# Exploring a nanobody against serine acetyltransferase

Target, serine acetyltransferase from Pseudoalteromonas (possibly a single domain): MKPLFIVGCGNMALTLFAYFKEFYQVVGFAVDDNYRTTDTFLDLPVHSLEAIEKNTIPEQSHFVVAIGFQDMNEVRQRKFNELKHKGYLPAKLILNPQITQHNVSIGAGSAILDNTSIHAGTVVGENTFISTGVNIGHGCRIGNNVWINSGVTIAGDVVIGDNTVIGVGANIGNNIEIAEYNFIGAGSLVVKTTEKYDTFAVRQTEKLAIMSKQFLQLSNIYRSR

Starting nanobody binder, numbered sequentially like the target: QVKLEESGGGLVQAGGSLRLSCAASGSVSRIRDMGWFRQAPGKEREFVADIYLESGRIYYADSVKGRFTIYRDNYKNTVYLQMNSLKPEDTAVYYCNAKIRGTIEQYWGQGTQVTVSS

The two are predicted to dock like this:
Amino acid sequence: MKPLFIVGCGNMALTLFAYFKEFYQVVGFAVDDNYRTTDTFLDLPVHSLEAIEKNTIPEQSHFVVAIGFQDMNEVRQRKFNELKHKGYLPAKLILNPQITQHNVSIGAGSAILDNTSIHAGTVVGENTFISTGVNIGHGCRIGNNVWINSGVTIAGDVVIGDNTVIGVGANIGNNIEIAEYNFIGAGSLVVKTTEKYDTFAVRQTEKLAIMSKQFLQLSNIYRSR
Amino acid sequence: QVKLEESGGGLVQAGGSLRLSCAASGSVSRIRDMGWFRQAPGKEREFVADIYLESGRIYYADSVKGRFTIYRDNYKNTVYLQMNSLKPEDTAVYYCNAKIRGTIEQYWGQGTQVTVSS
């Protein structure tokens, strides 16, 4: 298996380690010296990212950036670009190989988790993270450095611009453009084309005063008609 | 296709002004927004300013806000960047960018040098 190091050593790194170890030889982790608090993580060495060339060989080592969407993905983007420019090889993770059937392409450094479907003709860019249970329709264009959280549904012929973050369970209508640097909050419904830097947030669902068992009894009363 | 031609760069003393121009040709009706990026030697290309051609919505990087003004000439498919109160830190190659409506497609000009002397 090809050697791989993981940038980061938090919860995202723990998650990606569990998946990437099935396809790569994970040789260690790398973090900026300012954030390096331990010499080991998951029984593997934690290296200085600033001095990563002392522990790895660029053109022979793969990497993945296990950093979330901080600063609208720009932290992750900078790390990805820096390592690419040093000659390191961006790793790719596609847990469901059926995704690549019928003209679906996935860019380098991207991770597509399990129970996610991507339909025919869709193109996904580089350094894009797509979590579990996502459904992406046909003919979509998903940009670079995009972060798509769990349970998102995207209809067909949709464009998602670079650096956009899409929150858990959001729904995106067909034949629209979500521009660059959008933050689409959890549970949002977006059916119209957006502009750069747009933000969407859904208000919390009202908590009713009625107790749950009492609520269900009322439902049974209506059914008995 | 879209072709972008920049002009107006040059050498200027600190505190001075320059106006950059970017003329678009080709499939110009497809352009969603046009703007400017810059790249100093040894640094990453960074955003400067952008304007949506239909809505007129404008965006500036914090480092240039209040000093630079982006605007367009509707008749010539041309976008301008008026740069006032220039600082040595503004020294860079300035690139015009155009993004295409409904796609991830974009185009770049070849760049124009701006040099601000102390």
């Amino acid at each position: 298996m090809k050697p791989l190091f993981i940038v980061g050593c938090g919860n995202m790194a723990l998650t990606l380690f569990a998946y990437f170890k099935e396809f790569y030889q994970v040789v260690g982790f790398a973090v900026d010296d300012n954030y390096r608090t331990t010499d080991t993580f998951l029984d593997l060495p934690v290296h200085s990212l600033e001095a990563i060339e002392k522990n790895t060989i660029p053109e022979q080592s793969h990497f993945v950036v296990a950093i979330g969407f901080q600063d609208m993905n720009e932290v992750r983007q900078r790390k990805f670009n820096e390592l690419k420019h040093k000659g390191y090889l961006p790793a790719k993770l596609i847990l469901n190989p059926q995704i690549t059937q019928h003209n679906v392409s996935i860019g380098a450094g991207s991770a597509i988790l399990d129970n996610t479907s991507i339909h025919a003709g869709t193109v996904v860019g580089e350094n894009t993270f797509i979590s579990t249970g996502v459904n992406i329709g046909h003919g979509c264009r998903i940009g670079n450095n995009v972060w798509i959280n769990s349970g998102v549904t995207i209809a067909g012929d949709v464009v998602i611009g670079d650096n956009t973050v899409i929150g858990v369970g959001a729904n995106i209508g067909n034949n629209i453009e979500i521009a660059e640097y959008n933050f689409i909050g959890a549970g949002s419904l977006v059916v119209k084309t957006t502009e750069k830097y747009d933000t969407f947030a859904v208000r919390q669902t009202e908590k009713l005063a009625i107790m749950s068992k009492q609520f269900l009894q009322l439902s049974n009363i209506y059914r008995s008609r | 296709q879209v072709k972008l031609e920049e002009s107006g760069g040059g050498l200027v003393q600190a505190g001075g002004s320059l106006r950059l121009s970017c003329a678009a040709s080709g499939s110009v009706s497809r352009i969603r927004d046009m703007g400017w990026f810059r790249q100093a030697p040894g640094k990453e290309r960074e955003f400067v300013a952008d304007i949506y051609l239909e809505s007129g919505r404008i965006y500036y990087a914090d480092s240039v806000k209040g000093r630079f003004t982006i605007y367009r000439d509707n008749y010539k498919n041309t976008v301008y960047l008026q740069m006032n109160s220039l600082k040595p830190e503004d020294t860079a190659v300035y690139y015009c960018n155009a993004k295409i409506r409904g796609t991830i497609e974009q185009y770049w000009g070849q760049g124009t040098q701006v040099t601000v002397s102390s």

All structures and binding effects described here were computed; none was measured.

## 1. R32K and Y52N

The binder's Arg32, in CDR1, formed salt bridges with target Glu177 and Glu180. Its Tyr52, in CDR2, lay against target Glu195 and Lys196 and hydrogen-bonded to the latter's backbone. The candidate ranked far lower than the start and was discarded. It could not be placed reliably on the target. Shorter side chains may have missed these partners, but either swap could have been responsible.

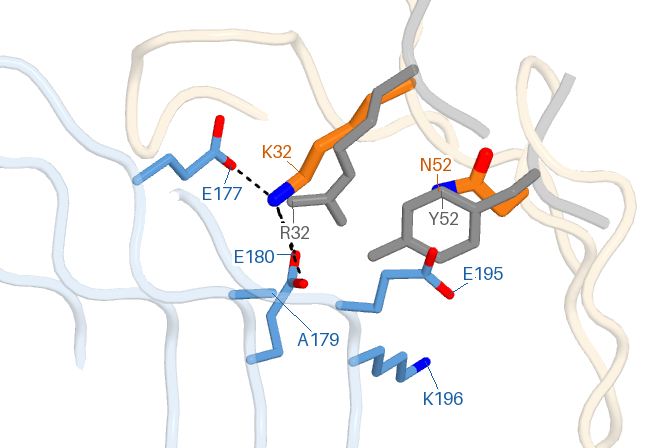
R32K and Y52N near target Glu177, Glu180, Glu195 and Lys196, with old side chains gray, new ones orange and target residues blue. Throughout, dashed lines are the polar contacts of just the one model drawn; the text follows the consensus of the predictions, so the two can differ.

## 2. R57H and Y59L

In CDR2, binder Arg57 paired with target Glu195 and Asp198, while binder Tyr59 touched target Lys196 and Tyr197 and hydrogen-bonded to the Lys196 backbone. The ranking was essentially unchanged, so the start remained the running best. His57 hydrogen-bonded to target Glu195, and Leu59 rested against target Lys196. New packing elsewhere, including binder Phe47 against target Tyr197, may have offset the lost bonds.

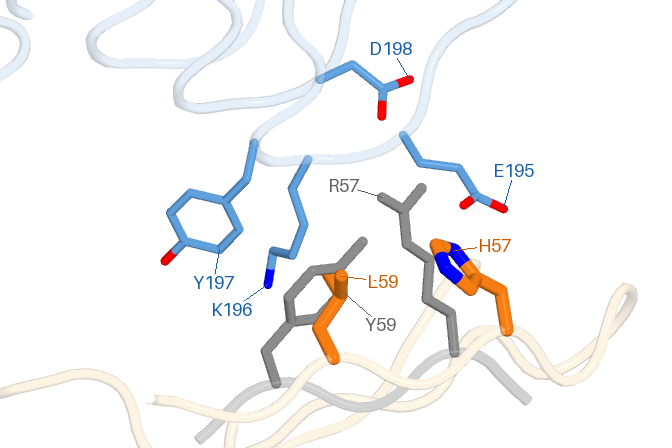
R57H and Y59L beside target Glu195, Lys196, Tyr197 and Asp198.

## 3. G102R and T103S

In CDR3, the backbone of binder Gly102 hydrogen-bonded to target Glu177, and binder Thr103 grazed target Val159 and Glu177. The swaps brought a predicted gain and were carried forward. Arg102 kept the backbone bond and settled against target Asn175, hydrogen-bonding to its side chain and backbone. Ser103 remained peripheral, so the arginine's reach seemed the likelier explanation, although neither swap was tested alone.

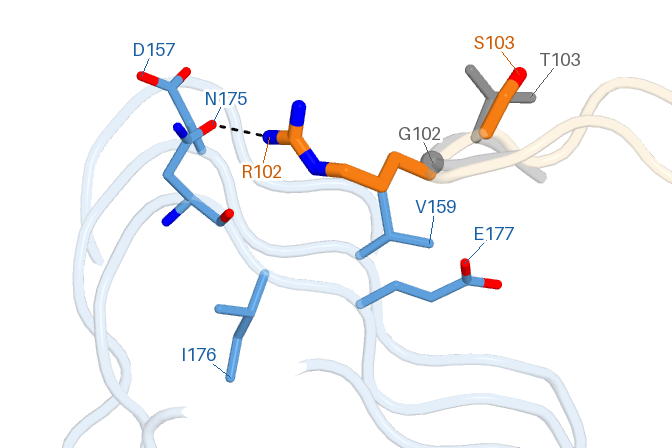
G102R and T103S near target Val159, Asn175 and Glu177.

## 4. Y52L and Y59W

Binder Tyr52 and Tyr59 each hydrogen-bonded to the backbone of target Lys196. The calculation strongly disfavored this candidate and found no dependable binding arrangement. Leucine and tryptophan both lack tyrosine's hydroxyl. Since candidate 2 had tolerated losing Tyr59, suspicion fell on Y52L or on tryptophan's bulk.

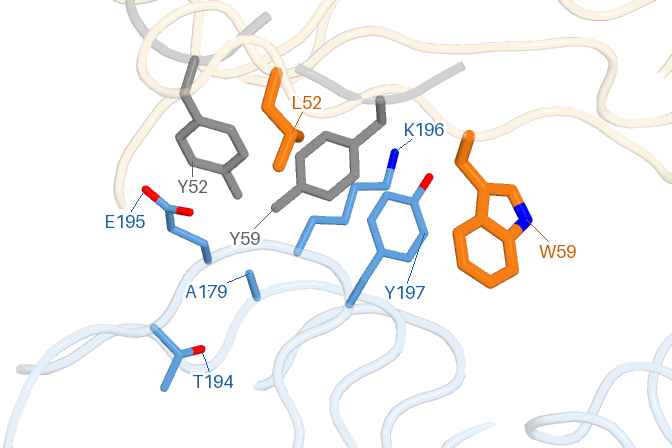
Y52L and Y59W near target Glu195, Lys196 and Tyr197.

## 5. R32F and K99H

Binder Arg32 bridged to target Glu177 and Glu180, and binder Lys99, in CDR3, also paired with that Glu180. A large predicted loss followed, and the complex could not be modelled with confidence. Phenylalanine is neutral and histidine mostly so, which probably left these acidic residues without countercharges.

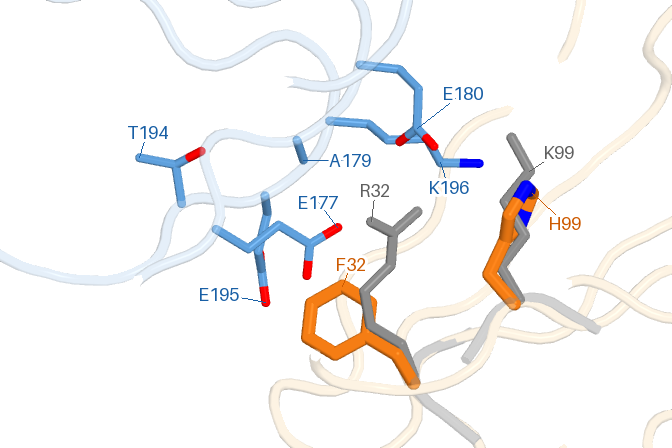
R32F and K99H, overlaid on the earlier design's pose, near target Glu177 and Glu180.

## 6. K99R and I104L

Binder Lys99 formed a salt bridge with target Glu180, and binder Ile104 leaned on target Arg141. This candidate ranked higher and became the running best. Arg99 kept the bridge and added packing against the same glutamate, while Leu104 reached target Gly143 and Val159 as well as Arg141. Arginine's broad, flat tip and leucine's branching farther from the backbone may each have improved the fit.

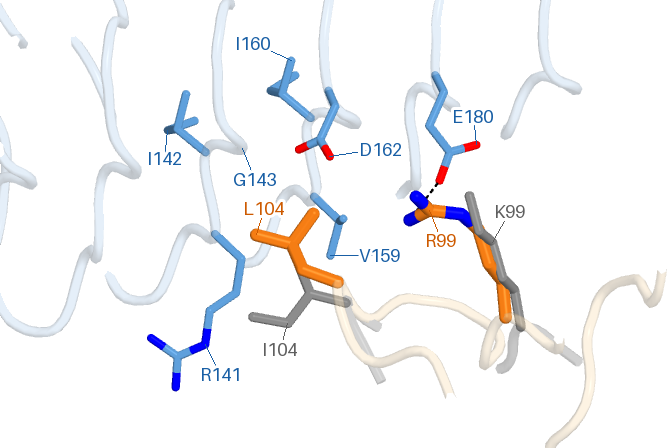
K99R and I104L with target Arg141, Gly143, Val159 and Glu180.

## 7. R32G and Y59T

Binder Arg32 paired with target Glu177 and Glu180, while binder Tyr59 engaged target Lys196 and Tyr197. The candidate was expected to be a much weaker binder than the running best. Gly32 made no lasting contact, and Thr59 retained only the packing against target Tyr197. Losing the salt bridges probably mattered most, given the earlier tolerance at position 59.

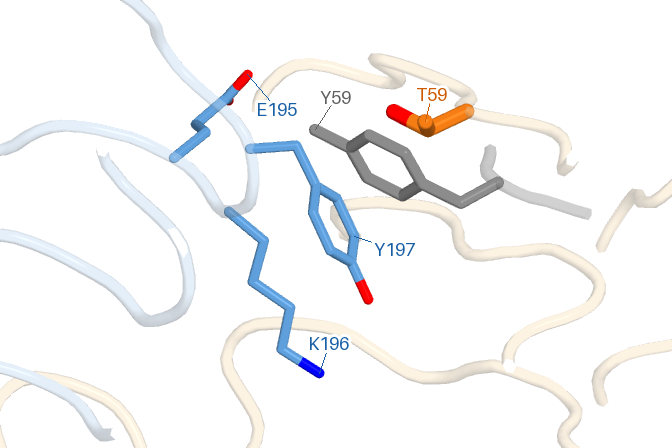
Y59T beside target Glu195, Lys196 and Tyr197.

## 8. R99K and L104V

Binder Arg99 paired with target Glu180, and binder Leu104 covered target Arg141, Gly143 and Val159. The result was a predicted loss. Lys99 preserved the salt bridge without the packing, and Val104 reached only target Arg141. With charge unchanged, reduced surface contact was the likely cause.

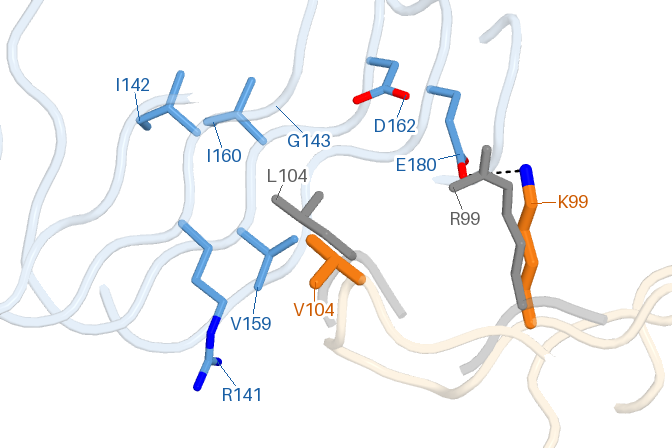
R99K and L104V with target Arg141, Gly143, Val159 and Glu180.

## 9. R32K and L104I

These swaps replaced binder Arg32, the partner of target Glu177 and Glu180, and binder Leu104, which lay over target Arg141, Gly143 and Val159. The candidate ranked far lower, and its placement was uncertain. Earlier designs had docked with Ile104, suggesting that lysine could not stand in for Arg32 despite sharing its charge.

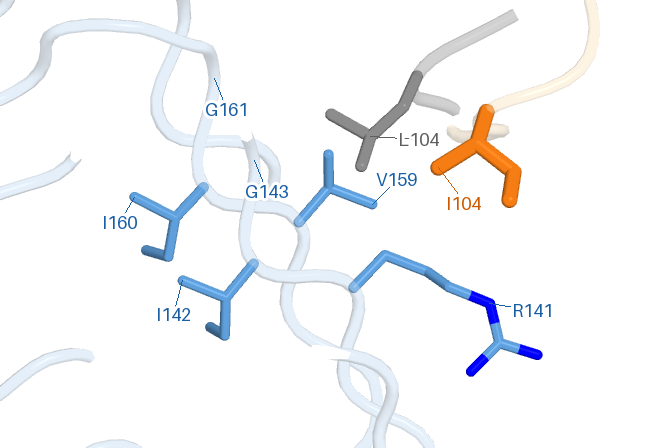
L104I near target Arg141, Gly143 and Val159.

## 10. R102G and L104I

Binder Arg102 hydrogen-bonded to target Asn175 and Glu177, while binder Leu104 spanned target Arg141, Gly143 and Val159. Restoring the starting residues was heavily disfavored by the calculation. Gly102 merely brushed the target, and Ile104 touched only target Arg141. Giving up much of CDR3's added contact plausibly explained the drop.

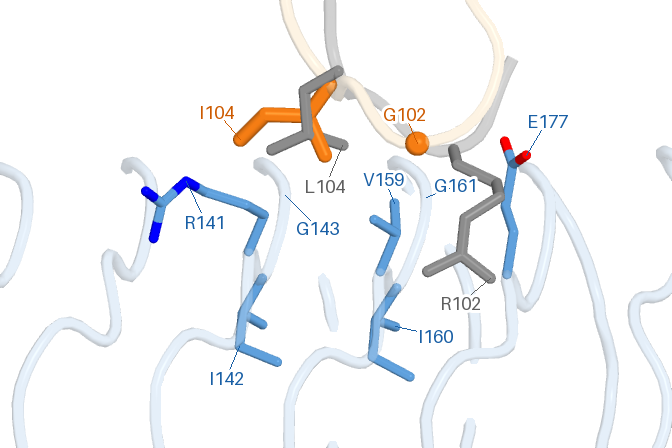
R102G and L104I near target Arg141, Val159 and Glu177.

## 11. R32S and Y52D

Binder Arg32 bridged target Glu177 and Glu180, and the ring of binder Tyr52 met target Glu195 and Lys196. The predicted loss was large, with no trustworthy model of the complex. Removing a positive charge and replacing a ring with a negative one probably suited this glutamate-rich surface poorly.

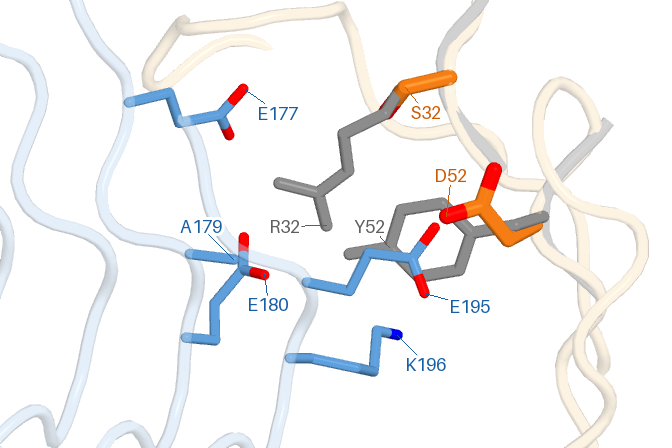
R32S and Y52D, overlaid on the earlier design's pose, near target Glu177, Glu180, Glu195 and Lys196.

## 12. R32G and Y59F

Binder Arg32 supplied salt bridges to target Glu177 and Glu180, and binder Tyr59 a hydrogen bond to the target's Lys196 backbone. This candidate ranked far below the running best and had no well-defined position on the target. Phenylalanine removed only a hydroxyl, so the missing arginine again seemed the likelier cause.

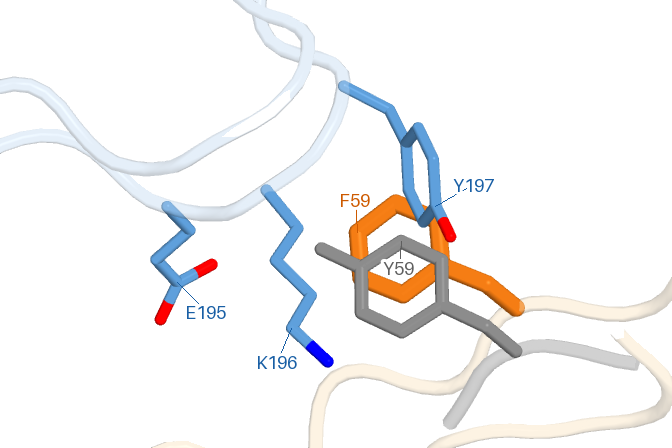
Y59F beside target Glu195, Lys196 and Tyr197.

## 13. R57V and Y59K

Binder Arg57 paired with target Glu195 and Asp198, and binder Tyr59 rested on target Lys196 and Tyr197. A weaker binder was expected. Val57 touched target Glu195, and Lys59 took over the bridge to target Asp198. However, binder Tyr52 lost its packing against target Lys196, and binder Ser55 its hydrogen bond to target Glu195. This wider disturbance of CDR2 may have outweighed new framework contacts.

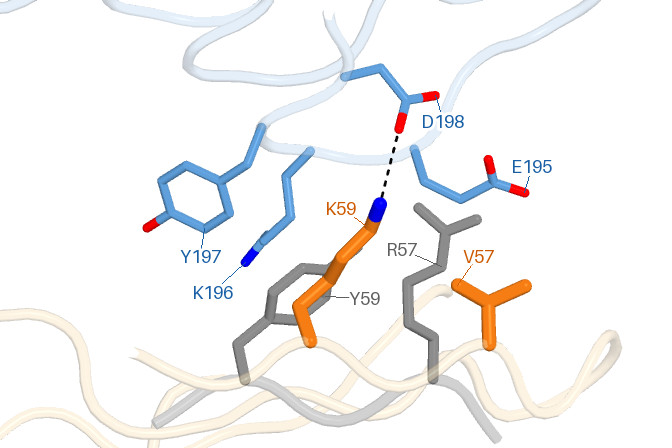
R57V and Y59K beside target Glu195, Lys196, Tyr197 and Asp198.

## 14. S55F and R57N

Binder Ser55 hydrogen-bonded to target Glu195, which binder Arg57 also engaged, along with target Asp198. The calculation sharply disfavored the pair, and no convincing complex emerged. Phenylalanine cannot replace serine's hydrogen bond, and asparagine carries no charge, so this acidic patch may have been left poorly matched.

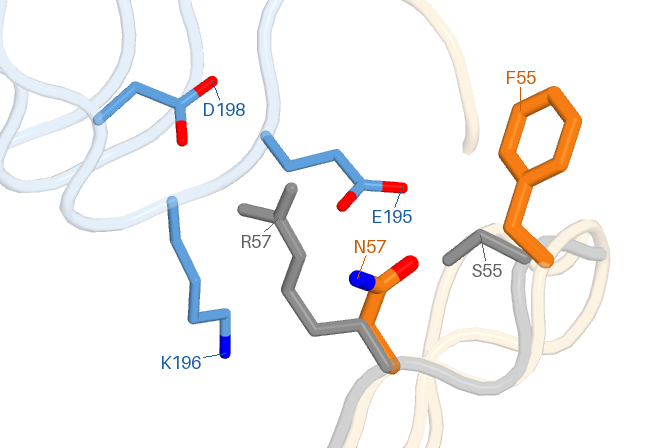
S55F and R57N, overlaid on the earlier design's pose, near target Glu195, Lys196 and Asp198.

## 15. R102G and L104V

Binder Arg102 held target Asn175 and Glu177, and binder Leu104 met target Arg141, Gly143 and Val159. These swaps produced a large predicted loss. Gly102 kept only the backbone bond to target Glu177, and Val104 missed target Val159. Candidate 8 had also carried valine but suffered less, hinting that the arginine side chain at 102 mattered.

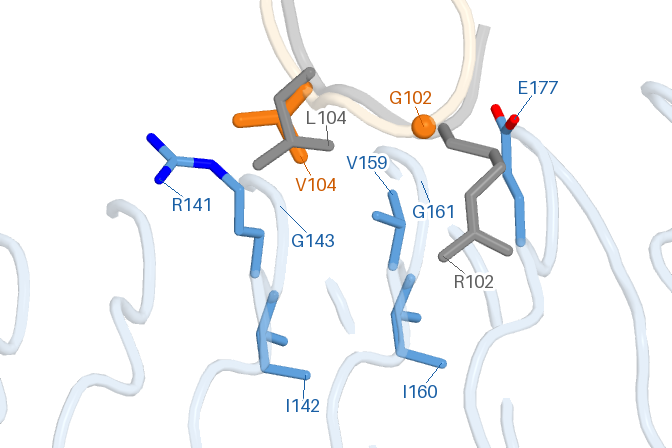
R102G and L104V near target Arg141, Gly143, Val159 and Glu177.

## 16. S103H and L104V

Binder Ser103 skimmed target Val159 and Glu177, while binder Leu104 sat against target Arg141, Gly143 and Val159. The candidate ranked much lower. His103 found no consistent partner and Val104 retained only target Arg141, though binder Arg102 gained a hydrogen bond to the backbone of target Asp157. Reduced packing may have contributed, but the contacts did not explain the size of the drop.

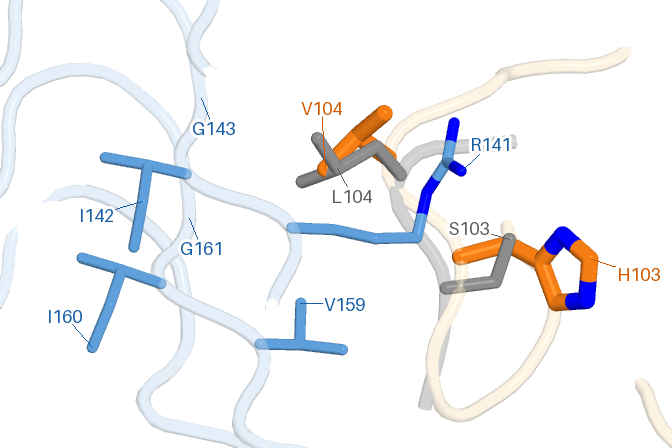
S103H and L104V near target Arg141, Gly143 and Val159.

## 17. Y52H and S103Y

Binder Tyr52 lay along target Glu195 and Lys196, whereas binder Ser103 hardly met the target. The candidate was expected to be a far weaker binder, and its orientation remained unresolved. Histidine may have been too short to reach the target's Lys196 backbone, or Tyr103 too bulky for its loop.

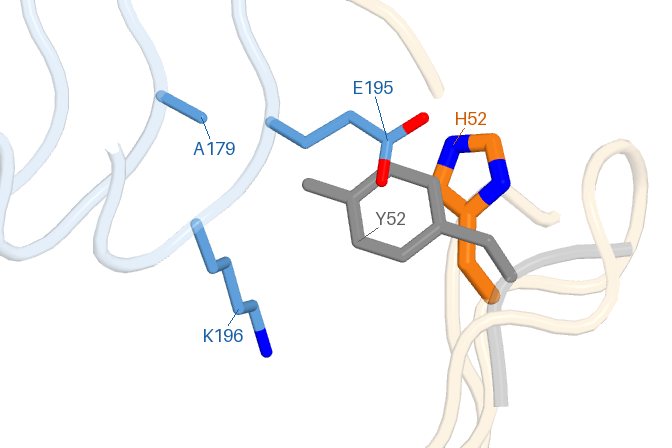
Y52H near target Ala179, Glu195 and Lys196.

## The best design and what the target wants

Candidate 6 was the overall best, carrying K99R, G102R, T103S and I104L. It ranked far higher than the start, and its interface was predicted with moderate confidence.

Final sequence: QVKLEESGGGLVQAGGSLRLSCAASGSVSRIRDMGWFRQAPGKEREFVADIYLESGRIYYADSVKGRFTIYRDNYKNTVYLQMNSLKPEDTAVYYCNARIRRSLEQYWGQGTQVTVSS

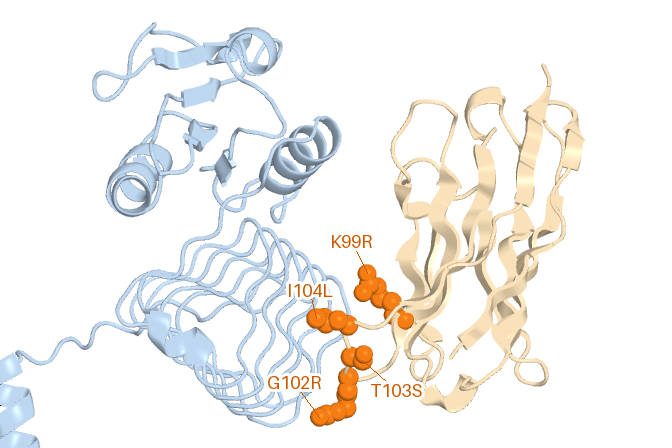
The final complex, with the target pale blue, the binder pale orange and side chains that differ from the start as orange spheres.

The predictions favored arginines facing this largely acidic set of target loops: binder Arg32 for target Glu177 and Glu180, binder Arg99 for target Glu180, and binder Arg102 for target Asn175. They preferred leucine at binder position 104, covering target Arg141, Gly143 and Val159, with a small residue at 103.

Around target Lys196, the favored designs kept salt bridges from binder Asp33 and Asp50, neither of which was varied, and the ring and hydroxyl of binder Tyr52. Binder Ser55 and Arg57 supplied polar partners for target Glu195. Binder positions 57 and 59 allowed some latitude, accepting histidine and leucine together.

The calculations argued against replacing binder Arg32, even with lysine, or Tyr52. They also disfavored glycine at 102, valine or isoleucine at 104, and bulky rings at 55 or 103. Because every swap came paired with another, these preferences for single positions remained inferences.